The site on this target is a broad, mostly nonpolar groove between helices, rich in aromatic side chains and rimmed by arginines and a proline-rich loop. A binder has to bury enough greasy surface to fill the groove, yet place its polar and charged groups where the rim can answer them. The target is a TetR-type helix-turn-helix domain protein from Latilactobacillus fuchuensis, a member of a family best known as transcriptional regulators. The binder is a three-helix miniprotein of 64 residues. Every structure and every binding effect described here is a computed prediction, not a measurement.

Target sequence: MDNDPKGGAALNTKQNQRKQVSKDKIEKAFLTLIHTKPLNKITIQSLCTLAQVNRTTFYAHYADIYALTETIQTGFQQEIRLILKPLDRQTYANIESIFAKLFKFIQAHRDFYGIYLTDHQYFTPPDTPIMPAPSSQFYVDDERHYHLQFFMAGFGAVAREWLRNDCQETTQKMAALICDEYRR

Starting design: DFEEFYRLLQKVVKAFDSDNPDFDDLLDEFFDVILKSGGNPSFTFDVVLYLLFELLRYMRRRQR

Computed backbone of the complex, before any changes:
Amino acid sequence: MDNDPKGGAALNTKQNQRKQVSKDKIEKAFLTLIHTKPLNKITIQSLCTLAQVNRTTFYAHYADIYALTETIQTGFQQEIRLILKPLDRQTYANIESIFAKLFKFIQAHRDFYGIYLTDHQYFTPPDTPIMPAPSSQFYVDDERHYHLQFFMAGFGAVAREWLRNDCQETTQKMAALICDEYRR
Amino acid sequence: DFEEFYRLLQKVVKAFDSDNPDFDDLLDEFFDVILKSGGNPSFTFDVVLYLLFELLRYMRRRQR
Repeated sequence: MDNDPKGGAALNTKQNQRKQVSKDKIEKAFLTLIHTKPLNKITIQSLCTLAQVNRTTFYAHYADIYALTETIQTGFQQEIRLILKPLDRQTYANIESIFAKLFKFIQAHRDFYGIYLTDHQYFTPPDTPIMPAPSSQFYVDDERHYHLQFFMAGFGAVAREWLRNDCQETTQKMAALICDEYRR
Repeated sequence: DFEEFYRLLQKVVKAFDSDNPDFDDLLDEFFDVILKSGGNPSFTFDVVLYLLFELLRYMRRRQR
């Protein structure tokens, strides 16, 4: 009388919930530690202690701290890909709607990106491929990298102020502000 | 190598603007290169802003 298929499905659902709870604990502890420590100073032991999980539980989800970081970054990139993949690109040719979705993404993840926008200076990571030297033959004009830095610093400042002010303006208003700076 | 990265970025921007069916594949390739290049979470955000800057500049040039 114990071969109820629903009993097996209920058990699988309970195991999935426990797995998700443990994963959420690990990710929350990581976000707490990255506030105070560089990534290379975060140990699996310190992360598991804060998350209240054992190391076996951590390794069930991630091979190491860098795999955890990559998983978070991959999830971010997947959300951004959806922002950049409009259903009808002729309808979404207006870059303003893309920025509105980006502001909505920032708002949804403000616990994570609010900290990065506030605590991290807009600096070029060491040896980044996106910041070529000004004399590179690849730059068509010598001044593009200055315009890029202006854009990145300005966007960051606007986003930080919006988050600090509890996102009172709509995402459409914020997108219009950004795009109006570059329509001239 | 900066030239390869910038060439790929320009292909992504051009594919978006031209409604090229290869856009999703180009975007996936672009993010795969970015993932291999860095481990810092803020680096991905900066690269996305770079992409959006290039999109904004490219779309402005085509304004009518």

In the starting model, helix 3 of the binder does most of the work: F45, L49, L52 and F53 lie against the target's F99, I106, F151, M152 and F155, among others. Helix 2 adds a salt bridge from D28 to the target's R81, and helix 1 reaches the loop side through F2 and Y6. Each trial below is compared with the working design, meaning the best one so far.

Trial 1 combines R7I and L49F. R7, on helix 1, has no steady contact with the target, while L49, on helix 3, packs against the target's F151, M152 and F155. The entry for this pair lists its effect on predicted binding as unfavorable, so the working design stays as it is. F49 meets the same three residues and I7 still meets none, but the binder shifts, and F45 loses the target's F155. Perhaps the bulkier ring fits less easily where leucine sat, though the pair doesn't isolate it.

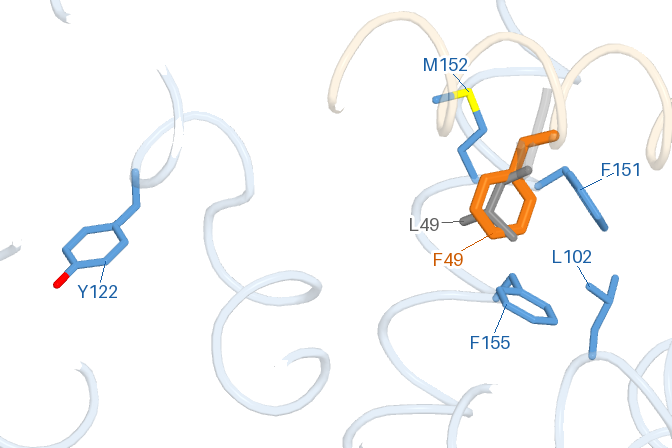
L49F on the binder, with the old leucine in gray, the new phenylalanine in orange and the target's F151, M152 and F155 among the residues in blue. Dashes in these pictures mark polar contacts in a single prediction; the text goes by what most predictions agree on, which may be fewer bonds.

Trial 2 combines G39F, in the loop before helix 3, with F43E, near the start of that helix. G39 only grazes the target's Q73, and F43 makes marginal contact with T128, P129 and I130. If the binder is given both mutations, it will likely bind the target better, and both are carried forward. F39 now packs on the target's I130 while its backbone hydrogen-bonds to Q77, and E43 also rests on I130. The likeliest gain is the added nonpolar surface at 39, but the two changes aren't separated.

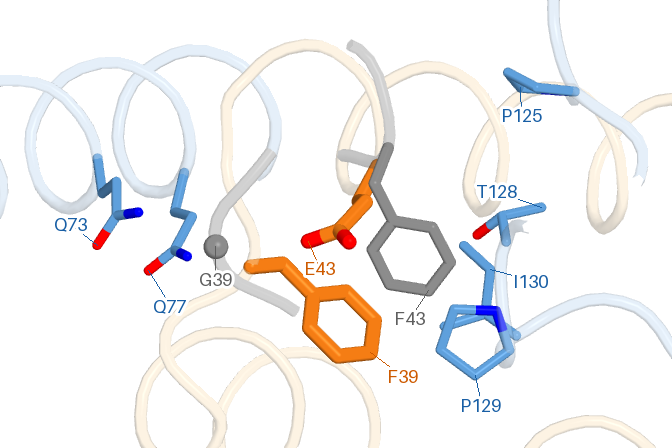
F43E and G39F beside the target's Q73, Q77, P129 and I130.

Trial 3 combines S18E and F31I. The backbone of S18, in the loop after helix 1, hydrogen-bonds to the target's R89, and F31, on helix 2, packs on R81 and L84. In silico, the variant's affinity is on par with the working design, which is left unchanged. I31 covers the same two residues, as a nonpolar replacement plausibly can. E18 touches nothing steadily, but its neighbor D19 forms a salt bridge with the target's R89, which may make up for the lost bond.

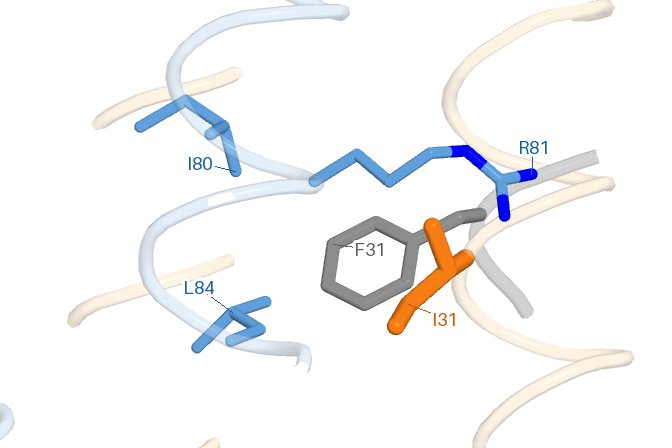
F31I against the target's I80, R81 and L84.

Trial 4 combines Y6Q, on helix 1, with F45L, on helix 3. Y6 packs on the target's P132 and F138; F45 sits deep among L102, F105, I106, Y113 and F155. The entry for this pair lists its predicted effect as null, and neither mutation is kept. Q6 packs on the target's P132 and P134 and hydrogen-bonds to the backbone of A133. L45 keeps L102, I106 and Y113 but gives up F105 and F155. The new polar contact may offset the lost ring surface.

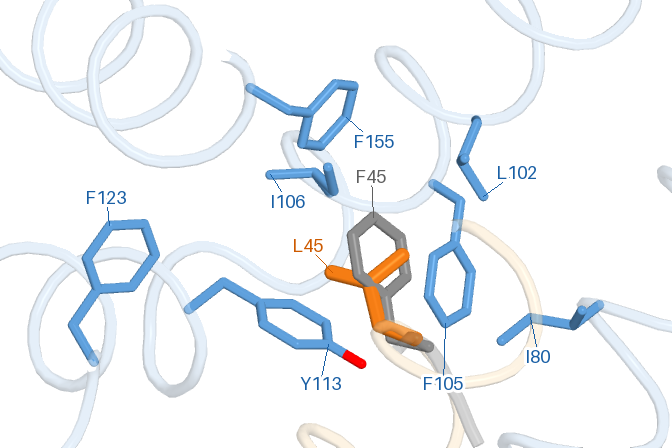
F45L among the target's L102, F105, I106, Y113 and F155.

Trial 5 combines I34K, at the end of helix 2, with E43L, on helix 3. I34 packs on the target's Q77 and bonds to it through its backbone, and E43 packs on I130. If the binder is given this pair, it will likely bind the target worse, so the working design stands. K34 merely brushes Q77, its backbone bond gone, while L43 still rests on I130. Leucine thus brings no new contact at 43, and the loss at 34 is the more visible cost, though the cause remains shared.

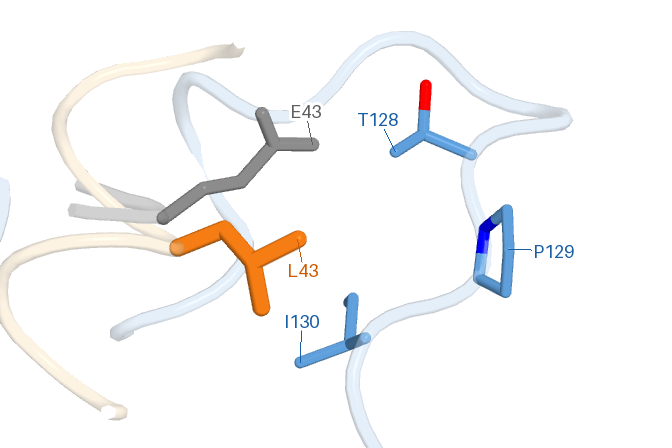
E43L near the target's T128, P129 and I130.

Trial 6 combines L52R and R60M, both on helix 3. L52 packs on the target's L84, I98 and F99, and R60 lies on Y182. In silico, the variant's affinity declines sharply relative to the working design, and both mutations are dropped. The model finds no trustworthy placement for this binder, so new contacts can't be read. A positive charge set into a nonpolar pocket at 52 is a probable reason; the share due to R60M is unknown.

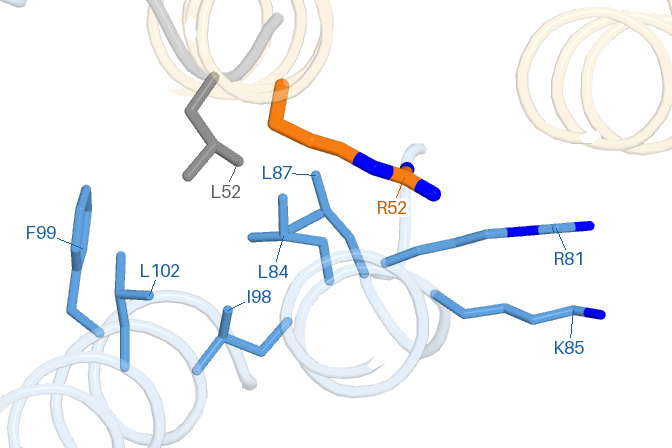
L52R facing the target's L84, I98, F99 and L102.

Trial 7 combines F2D, at the start of helix 1, with G38P, in the loop between helices 2 and 3. F2 packs on the target's I130, and the backbone of G38 hydrogen-bonds to Q73. The entry for this pair lists its effect on predicted binding as unfavorable, and the working design is retained. D2 has no steady partner, and P38 barely meets Q73. Swapping a greasy ring for a small charged group probably costs nonpolar contact, but the lost loop bond may matter as much.

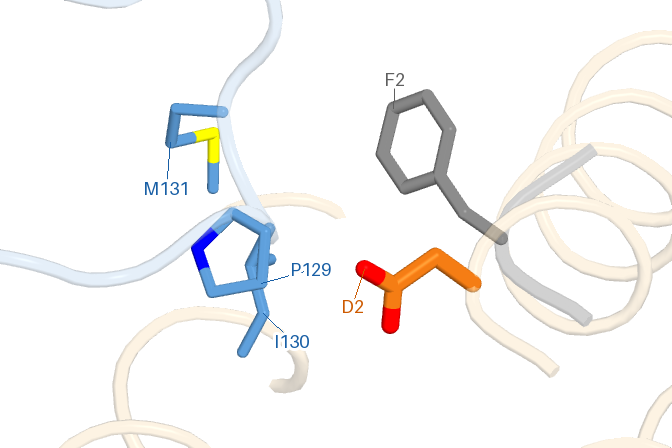
F2D by the target's P129, I130 and M131.

Trial 8 combines G38V with D46A. G38 again offers its backbone bond to the target's Q73, and D46, on helix 3, hydrogen-bonds to Y116 and packs on F123. If the binder is given both mutations, it will likely bind the target worse, so neither goes forward. V38 has no steady contact, and A46 only skims the target's Y116 and M152. Alanine has no polar group with which to replace aspartate's hydrogen bond, a plausible part of the loss.

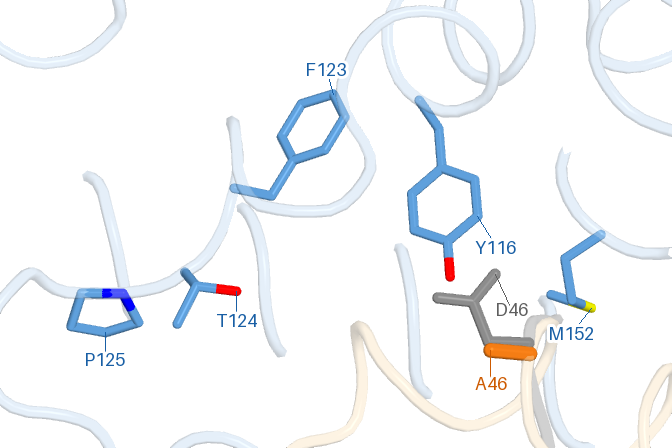
D46A near the target's Y116, F123 and M152.

Trial 9 combines F39E and L49R. F39 packs on the target's I130 and bonds to Q77 through its backbone; L49 packs on F151, M152 and F155. In silico, the variant's affinity falls far below that of the working design, which remains in place. No dependable pose emerges, so the new contacts are unknown. Both mutations put charge where the binder had offered nonpolar surface, and that mismatch is the likely trouble, in proportions the pair can't reveal.

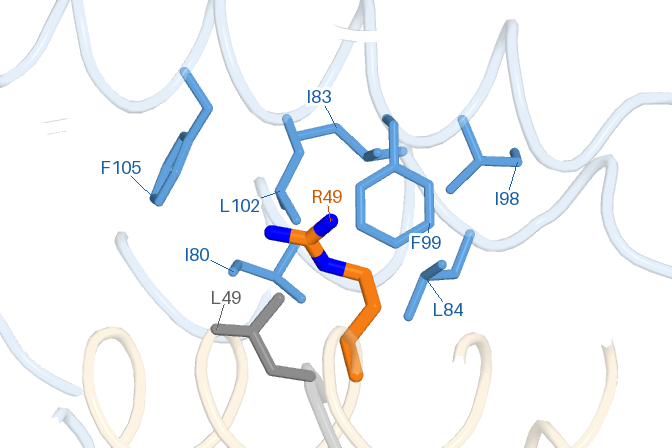
L49R laid onto the earlier design's pose, near the target's L84, F99, L102 and F105.

Trial 10 combines P41R and D46G, both on helix 3. P41 packs on the target's F76 and F112, and D46 has its hydrogen bond to Y116 and its packing on F123. The entry for this pair lists its predicted effect as unfavorable, and the working design doesn't change. R41 still lies on F76 and F112, whereas G46 just grazes I130 and M152. Glycine has no side chain to bond to Y116, which may explain some of the decline. G38 also loses its backbone bond to the target's Q73.

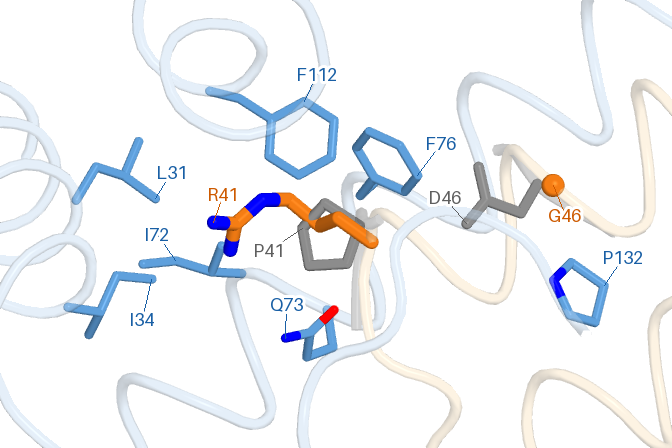
P41R and D46G, with the target's Q73, F76 and F112 in view.

Trial 11 combines N20W, in the loop before helix 2, with R60I, on helix 3. N20 scarcely reaches the target's R89, and R60 packs on Y182. If the binder is given this pair, it will likely bind the target worse, and both mutations are set aside. W20 gets no closer to R89, while I60 packs on Y182 and also R183. These contacts don't explain the result; elsewhere, I34 loses the target's Q77 and L35 loses T74, but F2 and F5 gain M131.

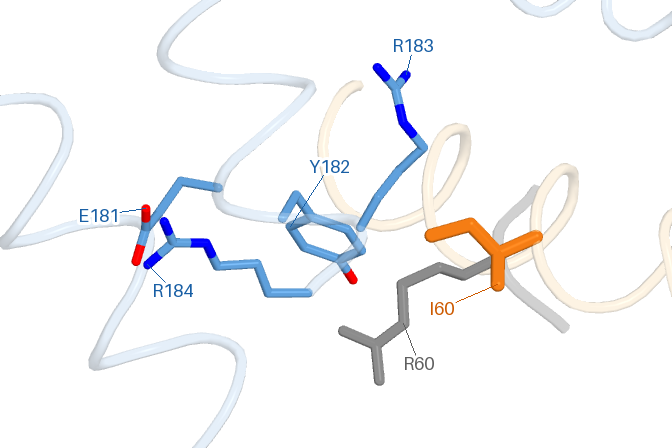
R60I beside the target's Y182 and R183.

Trial 12 combines L35F, on helix 2, with G38P. L35 packs on the target's T74 and Q77, and G38 holds its backbone bond to Q73. In silico, the variant's affinity declines relative to the working design, which is kept. F35 packs on Q77 and R81 but leaves T74, and P38 only touches the edge of Q73. The missing backbone bond is a reasonable suspect, though L35F can't be cleared.

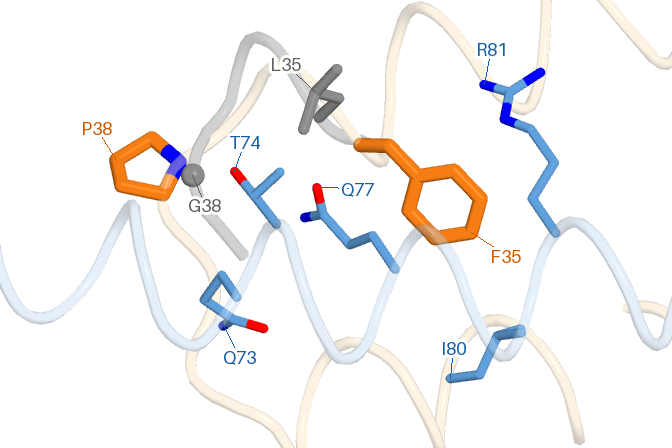
L35F and G38P around the target's Q73, T74, Q77 and R81.

Trial 13 combines Q10M, on helix 1, with R57I, on helix 3. Q10 packs on the target's F138, while R57 sits close to R144, positive against positive. The entry for this pair lists its effect on predicted binding as favorable, and both mutations join the working design. M10 still packs on F138, and I57 now packs on R144 and Y182. Relief from the like-charge clash probably helps, but the pair leaves Q10M's contribution open.

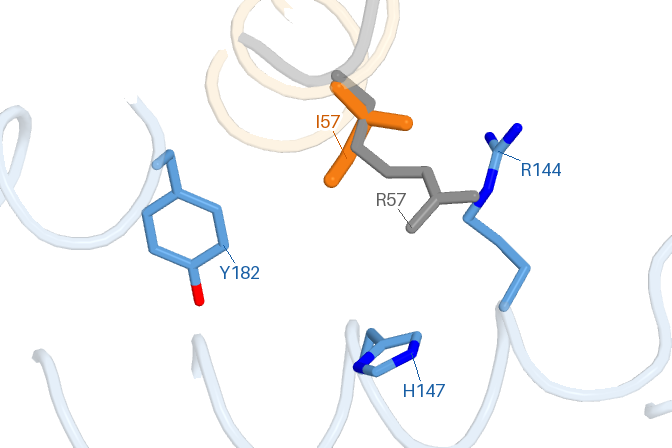
R57I against the target's R144, H147 and Y182.

Trial 14 combines F23A, on helix 2, with F53R, on helix 3. F23 packs on the target's L87 and D88; F53 fills a pocket formed by R144, H147, L148, F151 and Y182. If the binder is given both mutations, it will likely bind the target far worse, so the working design holds. The pose moves, A23 leans on R89, and R53 keeps only H147 and F151. Bringing a positive charge into a largely aromatic pocket that also contains R144 is a likely contributor.

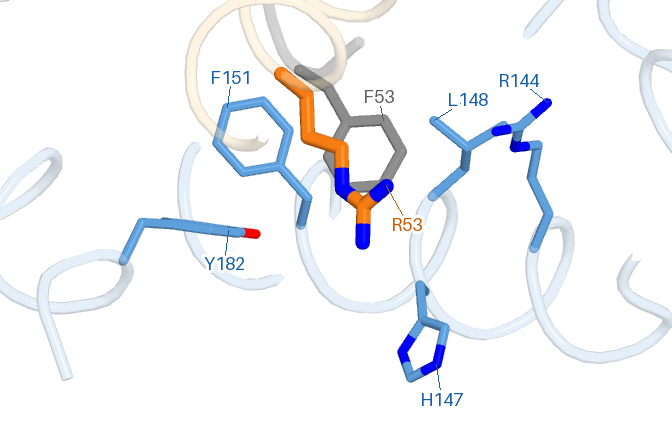
F53R among the target's R144, H147, L148, F151 and Y182.

Trial 15 combines F23M and I34R, both on helix 2. F23 packs on the target's L87 and D88, and I34 on Q77. In silico, the variant's affinity declines relative to the working design, and neither mutation is retained. M23 barely meets L87, R34 barely meets Q77, and the backbone of F39 lets go of Q77. Weaker packing at both positions fits the decline without showing which matters more.

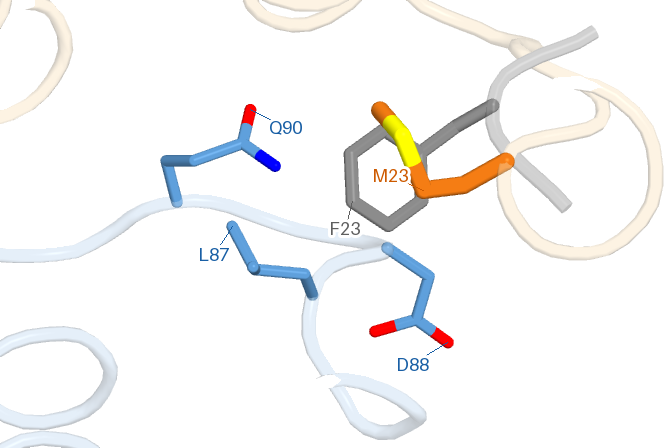
F23M near the target's L87 and D88.

Trial 16 combines M10L, on helix 1, with N40Q, in the loop before helix 3. M10 packs on the target's F138, and N40 has slight contact with Q73. The entry for this pair lists its predicted effect as null, so the working design carries on unaltered. L10 hardly reaches F138, but Q40 packs on the target's P129, and the side chain of S42 hydrogen-bonds to the backbone of P129. These gains may balance the weaker contact at 10.

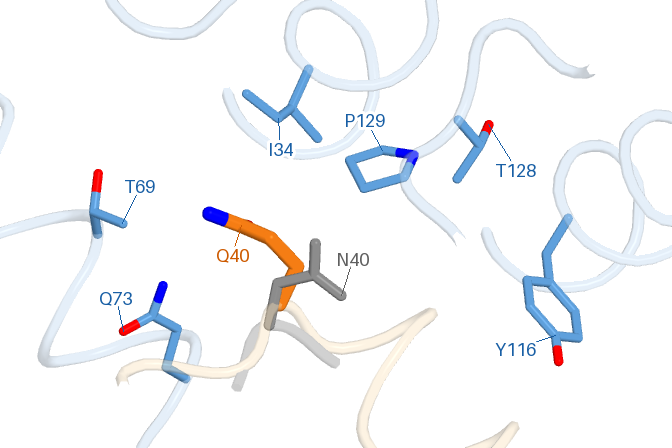
N40Q by the target's Q73, T128 and P129.

Trial 17 combines F39L and R60V. F39 packs on the target's M131 and bonds to Q77 through its backbone; R60 packs on Y182. If the binder is given this pair, it will likely bind the target worse, and the working design is kept. L39 retains the backbone bond but loses M131, while V60 still packs on Y182. Leucine's smaller nonpolar surface may account for the loss at 39. F53 also drops its contact with the target's Y182.

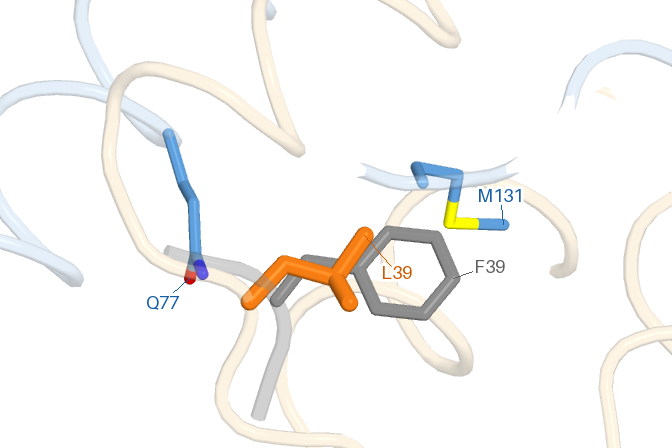
F39L beside the target's Q77 and M131.

The best design overall is therefore the one from trial 13, which carries G39F, F43E, Q10M and R57I. It is predicted to bind far better than the starting design, and its modelled interface is confident.

Final design: DFEEFYRLLMKVVKAFDSDNPDFDDLLDEFFDVILKSGFNPSETFDVVLYLLFELLIYMRRRQR

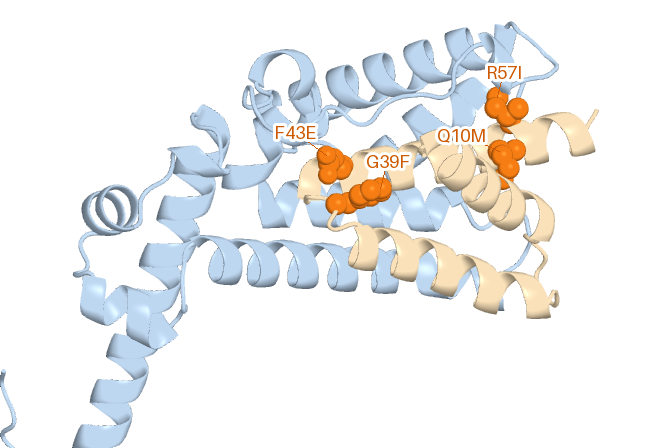
The whole final complex, with the target in pale blue, the binder in pale orange and the side chains that differ from the start as orange spheres.

What the predictions favor, above all, is a nonpolar face on helix 3. L49, L52 and F53 fill the groove around the target's F99, F151 and F155, and every pair that puts arginine at one of them is predicted to do far worse. Shape may count too, since L49F falls in a losing pair. F45 seems more forgiving: leucine there, alongside Y6Q, costs nothing overall.

Around that core, position 39 favors a large nonpolar side chain, with phenylalanine preferred to glycine, glutamate or leucine in the pairs tried. Position 43 does well with glutamate, and position 57 with isoleucine, which avoids adding positive charge beside the target's R144. On helix 2, I34 and F23 are best left nonpolar and well packed, while F31 can apparently become isoleucine. Position 10 needs only modest contact with the target's F138, and methionine and leucine look similar there.

Two polar features also deserve protection. D46 hydrogen-bonds to the target, to H120 in the final model, and both smaller replacements appear in losing pairs. G38 does too with proline or valine, each time losing its backbone bond to Q73. R60 is best left alone, although its contacts don't say why. D28 and D32 pair with the target's R81, and E54 with R144; these salt bridges suit the arginine rim but were never tested directly. The things to avoid are charge buried in the groove, extra positive charge near the target's arginines, and substitutions that disturb the loop before helix 3. Because mutations came in pairs, most of these single-position lessons remain provisional.